The target is a transcriptional regulator from Sporolactobacillaceae.

Target sequence: SKAENGKLDLADHHDANVARLNWRLALAIIDERSGGYISNILDEVPNLDLHPAALKEILLKELDEAEQALGELILARHIDPERRKQTAEKVWHEIRDVIEKALVMQGVLEEEFGLDRKRLTLVHEHELKEGKR

Starting binder sequence: GPAEAISEALPGLIANVINNIKNEEDVERVSAQFRILASAAAAEVREGGAESRRIALSDLRLAFKLLKQLDRMHNGAFRSAKEEVKPLVEEAEQ

A model of the two together, with the target as the first chain:
Amino acid sequence: SKAENGKLDLADHHDANVARLNWRLALAIIDERSGGYISNILDEVPNLDLHPAALKEILLKELDEAEQALGELILARHIDPERRKQTAEKVWHEIRDVIEKALVMQGVLEEEFGLDRKRLTLVHEHELKEGKR
Amino acid sequence: GPAEAISEALPGLIANVINNIKNEEDVERVSAQFRILASAAAAEVREGGAESRRIALSDLRLAFKLLKQLDRMHNGAFRSAKEEVKPLVEEAEQ
């Protein structure tokens, strides 16, 4: 409404900056408050190539490695527990690599295409509720 | 307590970042706020009880992590505040 737009217009904002917290700031907050459970790879690899084409290739590689690790995962309980644990640890690490790069990729896409993270999050949550995801 | 007061100040500080940093005056204002928060958190890590120290350490680390990102986003404009807070974090983590 015009009243609510008036409050937004009183904020001296730009679309990119108002797209809520910048993804770098959001990721820093999540990393610290989760005790590193969801990690900010940019603290560990500050020179990670954030060019969209490079990041796409990095993420594709991580997805392939995660797929391969999942294919090697041993879940059958009659098999040596130490072997099963080793395959589970590999899957854990490969999935973590994917999560770290996927979070950065979402941020880069938001910047490159001007995506509205708040709107997209609401749409995504609605689609989950509807069973469409 | 003091650790809770520090944690309660963080949302307001984050809101200042959202309000767009447009000029040197904004940089100075936000930097000063981070310095004050970081100094208070560092003092609480040194002098607080066990729970208050854990909370303050997390807030101090977050303040530094946010300064690092602001510095990157603003072409080095937060370097002075970042370098002032860094040793506070290093001391607190010992």
């Amino acid at each position: 409404s015009k009243a609510e737009n008036g409050k937004l217009d009183l904020a001296d904002h730009h679309d990119a900056n108002v797209a809520r917290l910048n993804w770098r700031l959001a990721l820093a907050i999540i990393d610290e408050r989760s005790g590193g459970y969801i990690s900010n790879i940019l603290d560990e690899v500050p020179n990670l190539d954030l060019h969209p084409a490079a990041l796409k290739e990095i993420l594709l590689k991580e997805l392939d490695e995660a797929e391969q690790a999942l294919g090697e995962l041993i879940l059958a309980r009659h098999i040596d527990p130490e072997r099963r644990k080793q395959t589970a640890e590999k899957v854990w690490h490969e999935i973590r690599d994917v999560i770290e790069k996927a979070l950065v990729m979402q941020g880069v896409l938001e910047e490159e295409f001007g995506l509205d993270r708040k709107r997209l999050t609401l749409v995504h949550e609605h689609e989950l509720k509807e069973g469409k995801r | 307590g003091p650790a809770e007061a520090i944690s309660e100040a963080l949302p307001g500080l984050i809101a200042n970042v959202i309000n767009n940093i447009k000029n040197e005056e904004d940089v100075e204002r936000v930097s000063a706020q981070f310095r004050i928060l970081a100094s208070a958190a560092a003092a609480e890590v040194r002098e607080g009880g066990a729970e208050s120290r854990r909370i303050a350490l997390s807030d101090l680390r977050l303040a530094f992590k946010l300064l690092k990102q602001l510095d990157r986003m603003h072409n080095g404009a937060f370097r002075s505040a970042k370098e002032e807070v860094k040793p506070l974090v290093e001391e607190a983590e010992q």

All structures and outcomes described here are predicted by a model, and none has been measured.

What does Ser58Glu + Gln69Met + Leu70Ile + Met73Trp do to the binder's fourth helix? Ser58 hydrogen-bonds to target Glu32 and Arg33. Gln69 rests on target Arg24, Leu70 grazes Leu25, and Met73 lies against Asn22, Arg24 and Leu25.

The mutant ranks lower than the starting design, which remains the template for further replacements. It cannot be docked reliably. Glutamate may repel target Glu32, or tryptophan may crowd its site.

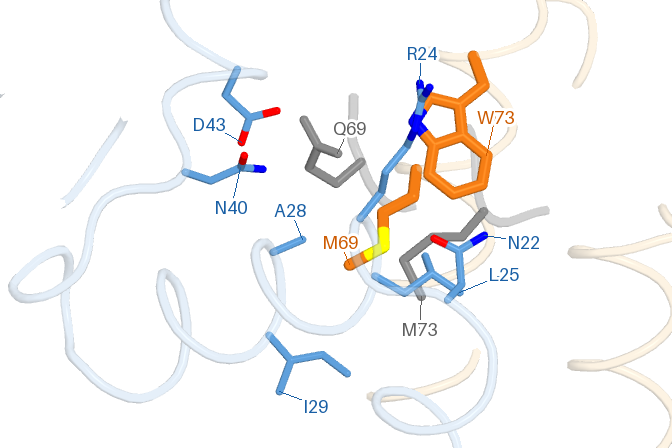
Gln69Met and Met73Trp near target Asn22, Arg24 and Leu25, with old side chains gray, new ones orange and target residues blue. These views use one predicted model apiece and draw its polar contacts as dashes; the description keeps to bonds found in a majority of the models.

How does Ser80Asp fare? Binder Ser80, in helix 5, has no lasting contact with the target.

The ranking is essentially unchanged, and the template stays. Aspartate finds no partner either, which probably explains why its charge matters little.

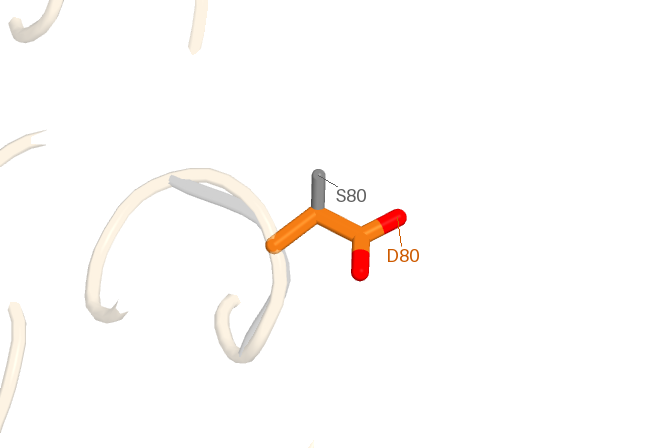
Ser80Asp, with no target residue close enough to draw.

What follows from Leu62Ile? Binder Leu62, in helix 4, packs against target Ile29 and Glu32.

Binding is predicted to diminish, and the binder's placement becomes uncertain. Isoleucine is the same size as leucine but branches nearer the backbone, so this site seems sensitive to shape.

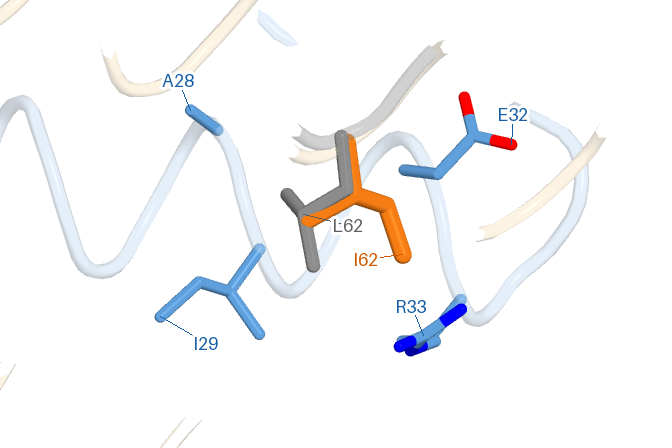
Leu62Ile beside target Ala28, Ile29, Glu32 and Arg33.

What about Val17Leu + Leu66Val? Binder Val17, in helix 1, touches target Leu25, while Leu66, in helix 4, covers Leu25 and Ile29.

This mutant scores below the template and lacks a dependable pose. Valine may be too short to reach the hydrophobic patch from position 66, though the extra bulk at 17 could also contribute.

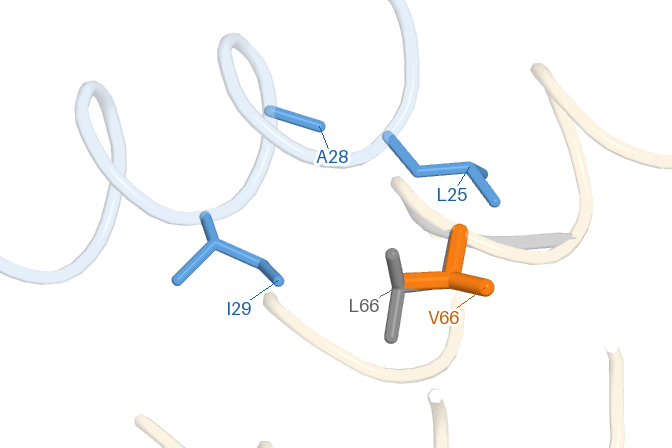
Leu66Val near target Leu25, Ala28 and Ile29.

How does the binder respond to Val17Met + Ser58Asp? Val17 meets target Leu25, and Ser58 hydrogen-bonds to target Glu32 and Arg33.

The pair is predicted to impair binding, with no clear docking arrangement. Repulsion between aspartate and target Glu32 is plausible, but methionine's effect cannot be separated from it.

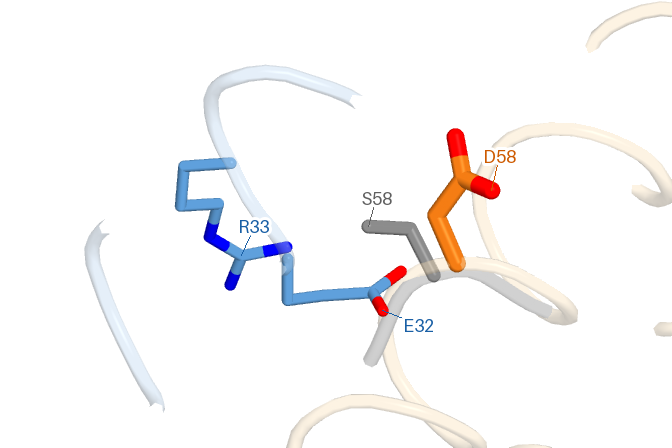
Ser58Asp beside target Glu32 and Arg33.

Where does Leu10Tyr + Asn20Leu + Leu66Arg + Met73Val rank? Binder Leu10 brushes target Arg33, and loop residue Asn20 has no regular partner. Leu66 sits on target Leu25 and Ile29, and Met73 on Asn22, Arg24 and Leu25.

It ranks far lower, and no trustworthy pose emerges. Placing arginine's charge against a hydrophobic patch is a likely cost, although all four replacements could contribute.

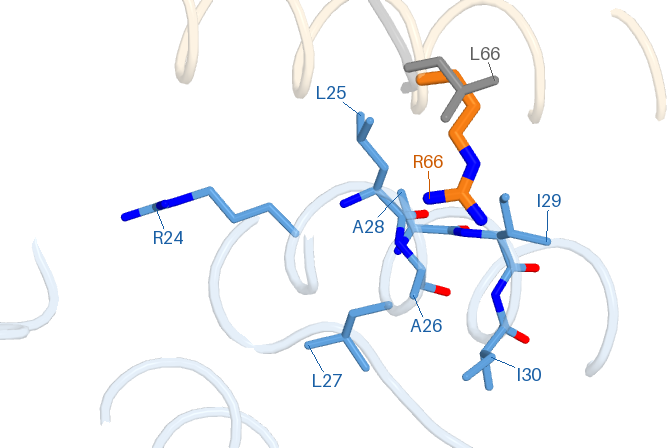
Leu66Arg near target Leu25, Ala28 and Ile29.

What is the effect of Asn19Gln + Arg29Lys + Ala40Leu + Asp59Thr? Of these binder residues, only Asp59, in helix 4, holds a steady contact, a salt bridge to target Arg33.

Predicted binding diminishes, and the docking is unresolved. Neutral threonine cannot form that bridge, which may explain the drop, though the other replacements might disturb the binder's fold.

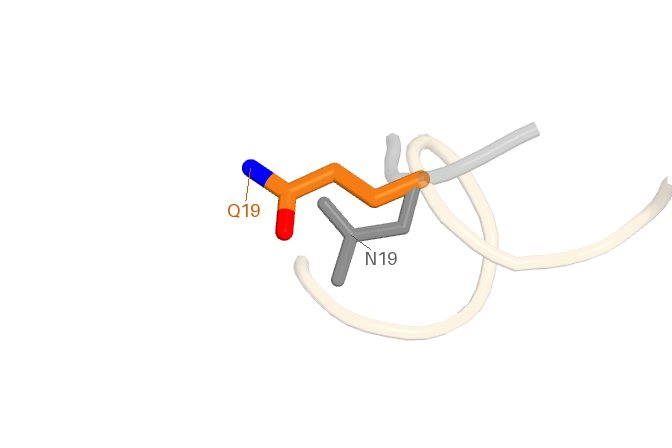
Asn19Gln, with no target residue within drawing range.

What does Pro11Gln do? Binder Pro11 lies in helix 1 and makes no persistent target contact.

The mutant ranks higher and becomes the template. Gln11 just reaches target Ala16, and binder Ile18 takes over from Val17 against target Leu25. Removing proline may steady the helix by restoring a backbone hydrogen-bond donor. In later models, Gln11 also hydrogen-bonds to the target.

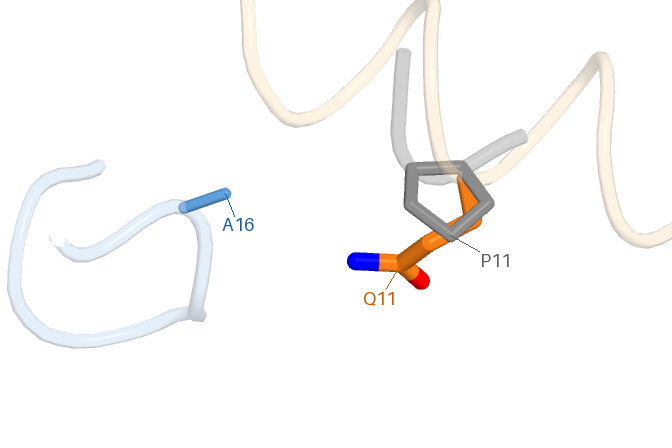
Pro11Gln near target Ala16.

How does Ala15Val compare? In this template, binder Ala15 of helix 1 rests against target Ala16.

It scores about level with the template and is not kept. Valine only skims target His14 and Ala16, so its added bulk apparently buys little packing.

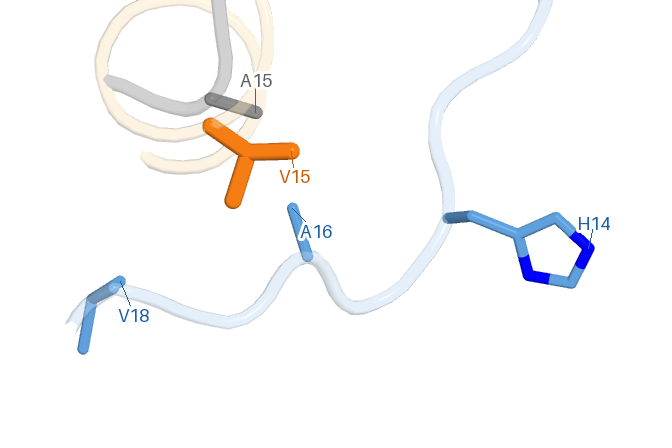
Ala15Val near target His14, Ala16 and Val18.

What comes of Ala63Met + Gln69Thr, both in helix 4? Binder Ala63 has no consistent partner, and Gln69 leans on target Arg24.

The pair is predicted to boost binding and joins the template. Thr69 touches both Arg24 and Leu25 of the target, while Met63 stays out of contact. Binder Lys65 gains packing on target Glu32, and Arg72 gains packing on Leu42 and a salt bridge to Asp43. Binder Ser58 loses its bond to Glu32, and Leu66 its contact with Leu25. Compact threonine may let the helix settle better, but neither replacement is tested alone.

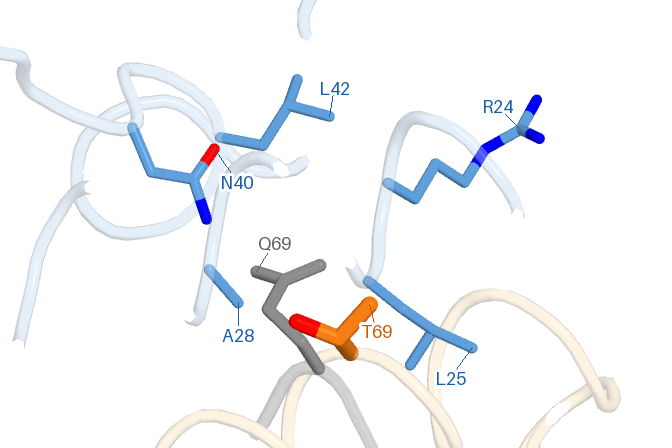
Gln69Thr near target Arg24, Leu25 and Leu42.

What happens with Ser7Met? Binder Ser7, early in helix 1, lightly touches target Leu10.

The mutant scores below the template. Methionine keeps no steady contact, and losing so faint a touch hardly explains the result.

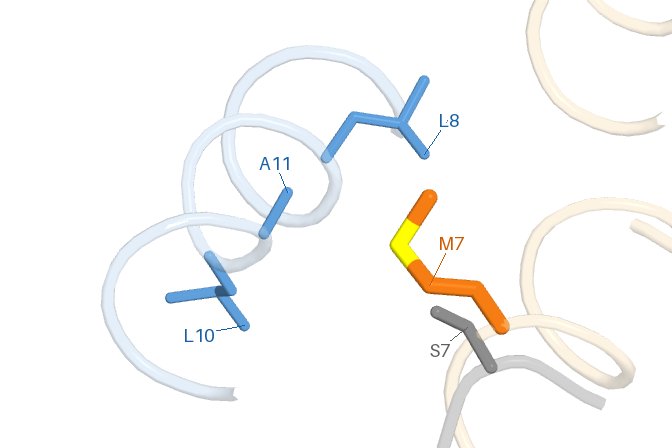
Ser7Met near target Leu8, Leu10 and Ala11.

How does Ala15Leu + Leu66Ile + Leu70Pro + Arg72Asn turn out? Binder Ala15 grazes target Asn17, Leu66 contacts Ile29, and Leu70 contacts Leu25. Arg72 lies on target Leu42 and pairs with Asp43.

These replacements are predicted to impair binding severely, leaving no credible pose. Proline probably distorts helix 4, and asparagine cannot supply arginine's salt bridge, but their individual costs are unknown.

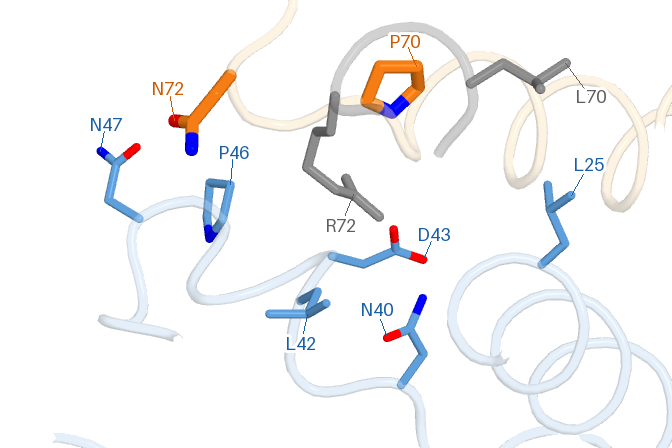
Arg72Asn and Leu70Pro near target Leu25, Leu42 and Asp43.

And Arg53Phe? Binder Arg53, in helix 3, does not regularly meet the target.

Predicted binding holds about steady, so the template is retained. Phenylalanine also stays clear, suggesting that this position lies outside the interface.

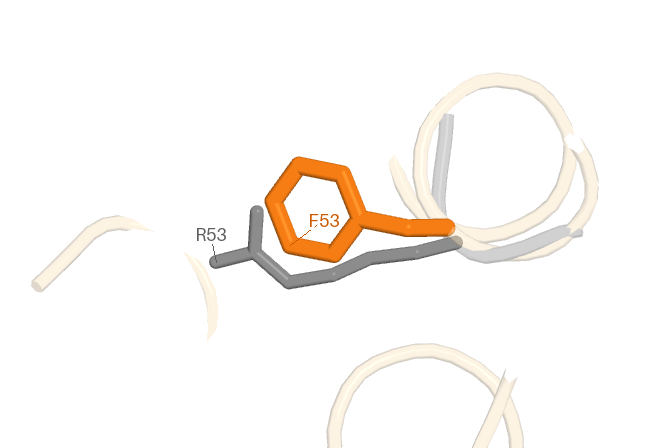
Arg53Phe, with no target residue near enough to show.

What results from Lys68Tyr? Binder Lys68, in helix 4, forms a salt bridge with target Asp43.

This mutant ranks lower. Tyrosine only brushes target Asp43 and Pro46, and the binder shifts. Its Lys65 now pairs with Asp43, and Arg72 hydrogen-bonds to the Pro46 backbone. However, binder Arg61 loses its bridge to Glu32, and Arg72 lets go of Leu42 and Asp43. The positive charge at 68 seems to help position the helix.

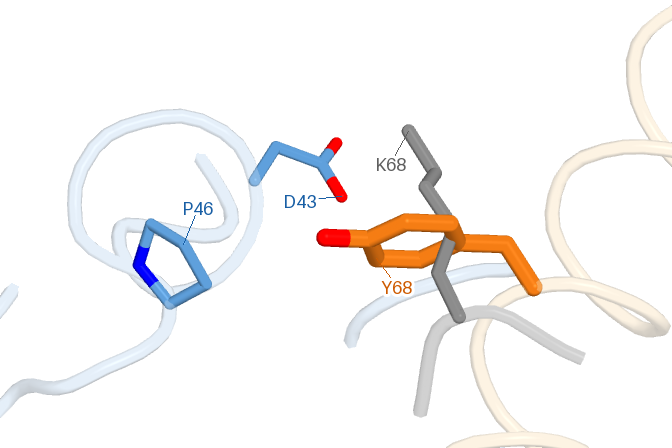
Lys68Tyr beside target Asp43 and Pro46.

What does Gln11Asn + Ile14Trp + Ser58Asp + Lys68Arg bring? Binder Gln11 packs against target His14 and Asp15 and hydrogen-bonds to Asp15. Ile14 touches target Leu21 and Ile29, Ser58 bonds to Arg33, and Lys68 pairs with Asp43.

The mutant scores far below the template. Binder Trp14 spreads over target Ala16, Asn17, Val18, Leu21 and Ile29, and Arg68 keeps the salt bridge. But Asn11 merely grazes target Arg33, and Asp58 sits near the like-charged Glu32. Binder Arg61 releases Glu32, and Arg72 leaves Leu42. Repulsion and lost polar contacts may outweigh any benefit from tryptophan's wider reach.

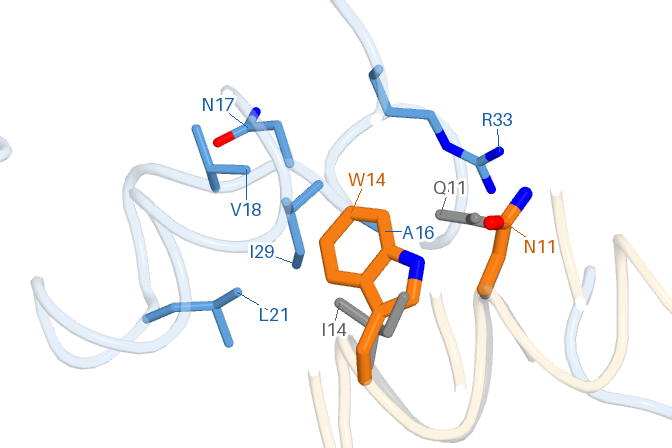
Ile14Trp and Gln11Asn near target Val18, Leu21, Ile29 and Arg33.

How does Ala15Val + Val17Ala + Ile18Leu + Ala56Ser fare? In binder helix 1, Ala15 skims target Asn17 and Ile18 packs against Leu25. Neither Val17 nor loop residue Ala56 has a stable partner.

The combination is predicted to improve binding and is carried forward. The binder shifts, with Val15 on target Leu21 and Leu18 spanning Leu21 and Leu25, while Ala17 and Ser56 remain out of contact. Binder Gln11 packs against and hydrogen-bonds to target Asn17, and Ser58 regains Glu32. Binder Ile14 leaves Leu21 and Ile29, and Asn19 loses a bond to the target Arg20 backbone. Better hydrophobic fit is a plausible reason. Ala15Val alone made little difference earlier, so any benefit from it likely depends on the accompanying changes.

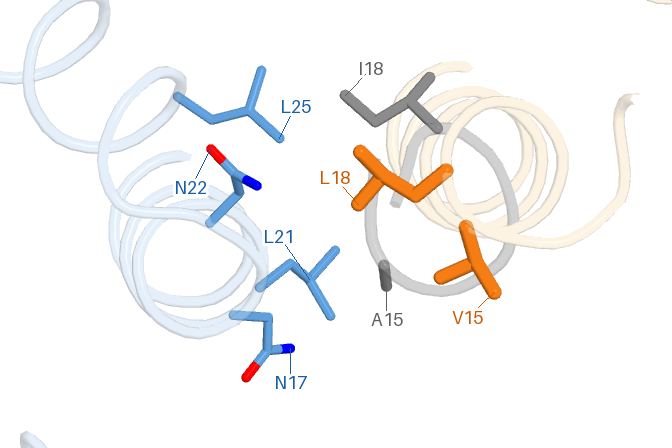
Ile18Leu and Ala15Val near target Asn17, Leu21 and Leu25.

This mutant is the best design overall. It ranks far higher than the start, has a confidently modelled interface, and carries Pro11Gln + Ala15Val + Val17Ala + Ile18Leu + Ala56Ser + Ala63Met + Gln69Thr.

Final binder sequence: GPAEAISEALQGLIVNALNNIKNEEDVERVSAQFRILASAAAAEVREGGAESRRISLSDLRLMFKLLKTLDRMHNGAFRSAKEEVKPLVEEAEQ

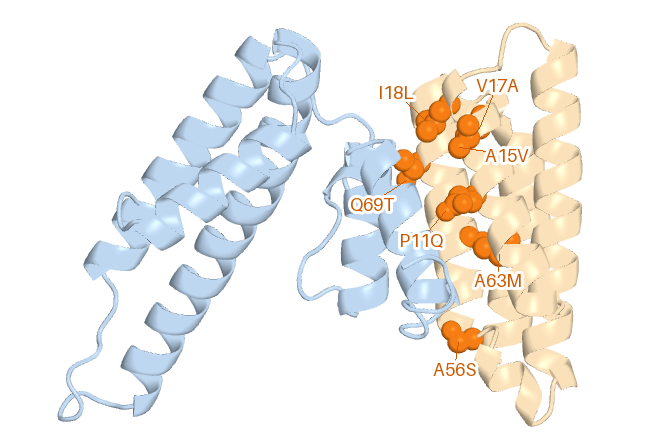
The final complex, with the target pale blue, the binder pale orange and side chains that differ from the start as orange spheres.

The predictions favor a binder whose first and fourth helices cover target Val18, Leu21, Leu25 and Ile29 with aliphatic side chains: Ile14, Val15, Leu18, Leu62 and Leu66. Binder Thr69 and Met73 extend that packing to target Arg24, while Gln11 offers a hydrogen bond to Asn17.

Around this patch, they favor complementary charges. Binder Arg61 pairs with target Glu32, Lys65 with Asp31 and Glu32, Lys68 and Arg72 with Asp43, and Asp59 with Arg33. A small, neutral serine at binder position 58 bonds to both Glu32 and Arg33.

The predictions disfavor isoleucine at binder position 62, tyrosine at 68, methionine at 7 and proline at 11. On weaker evidence from combined replacements, they also argue against an acid at 58, proline at 70, giving up Leu66, and removing the charge at 59 or 72.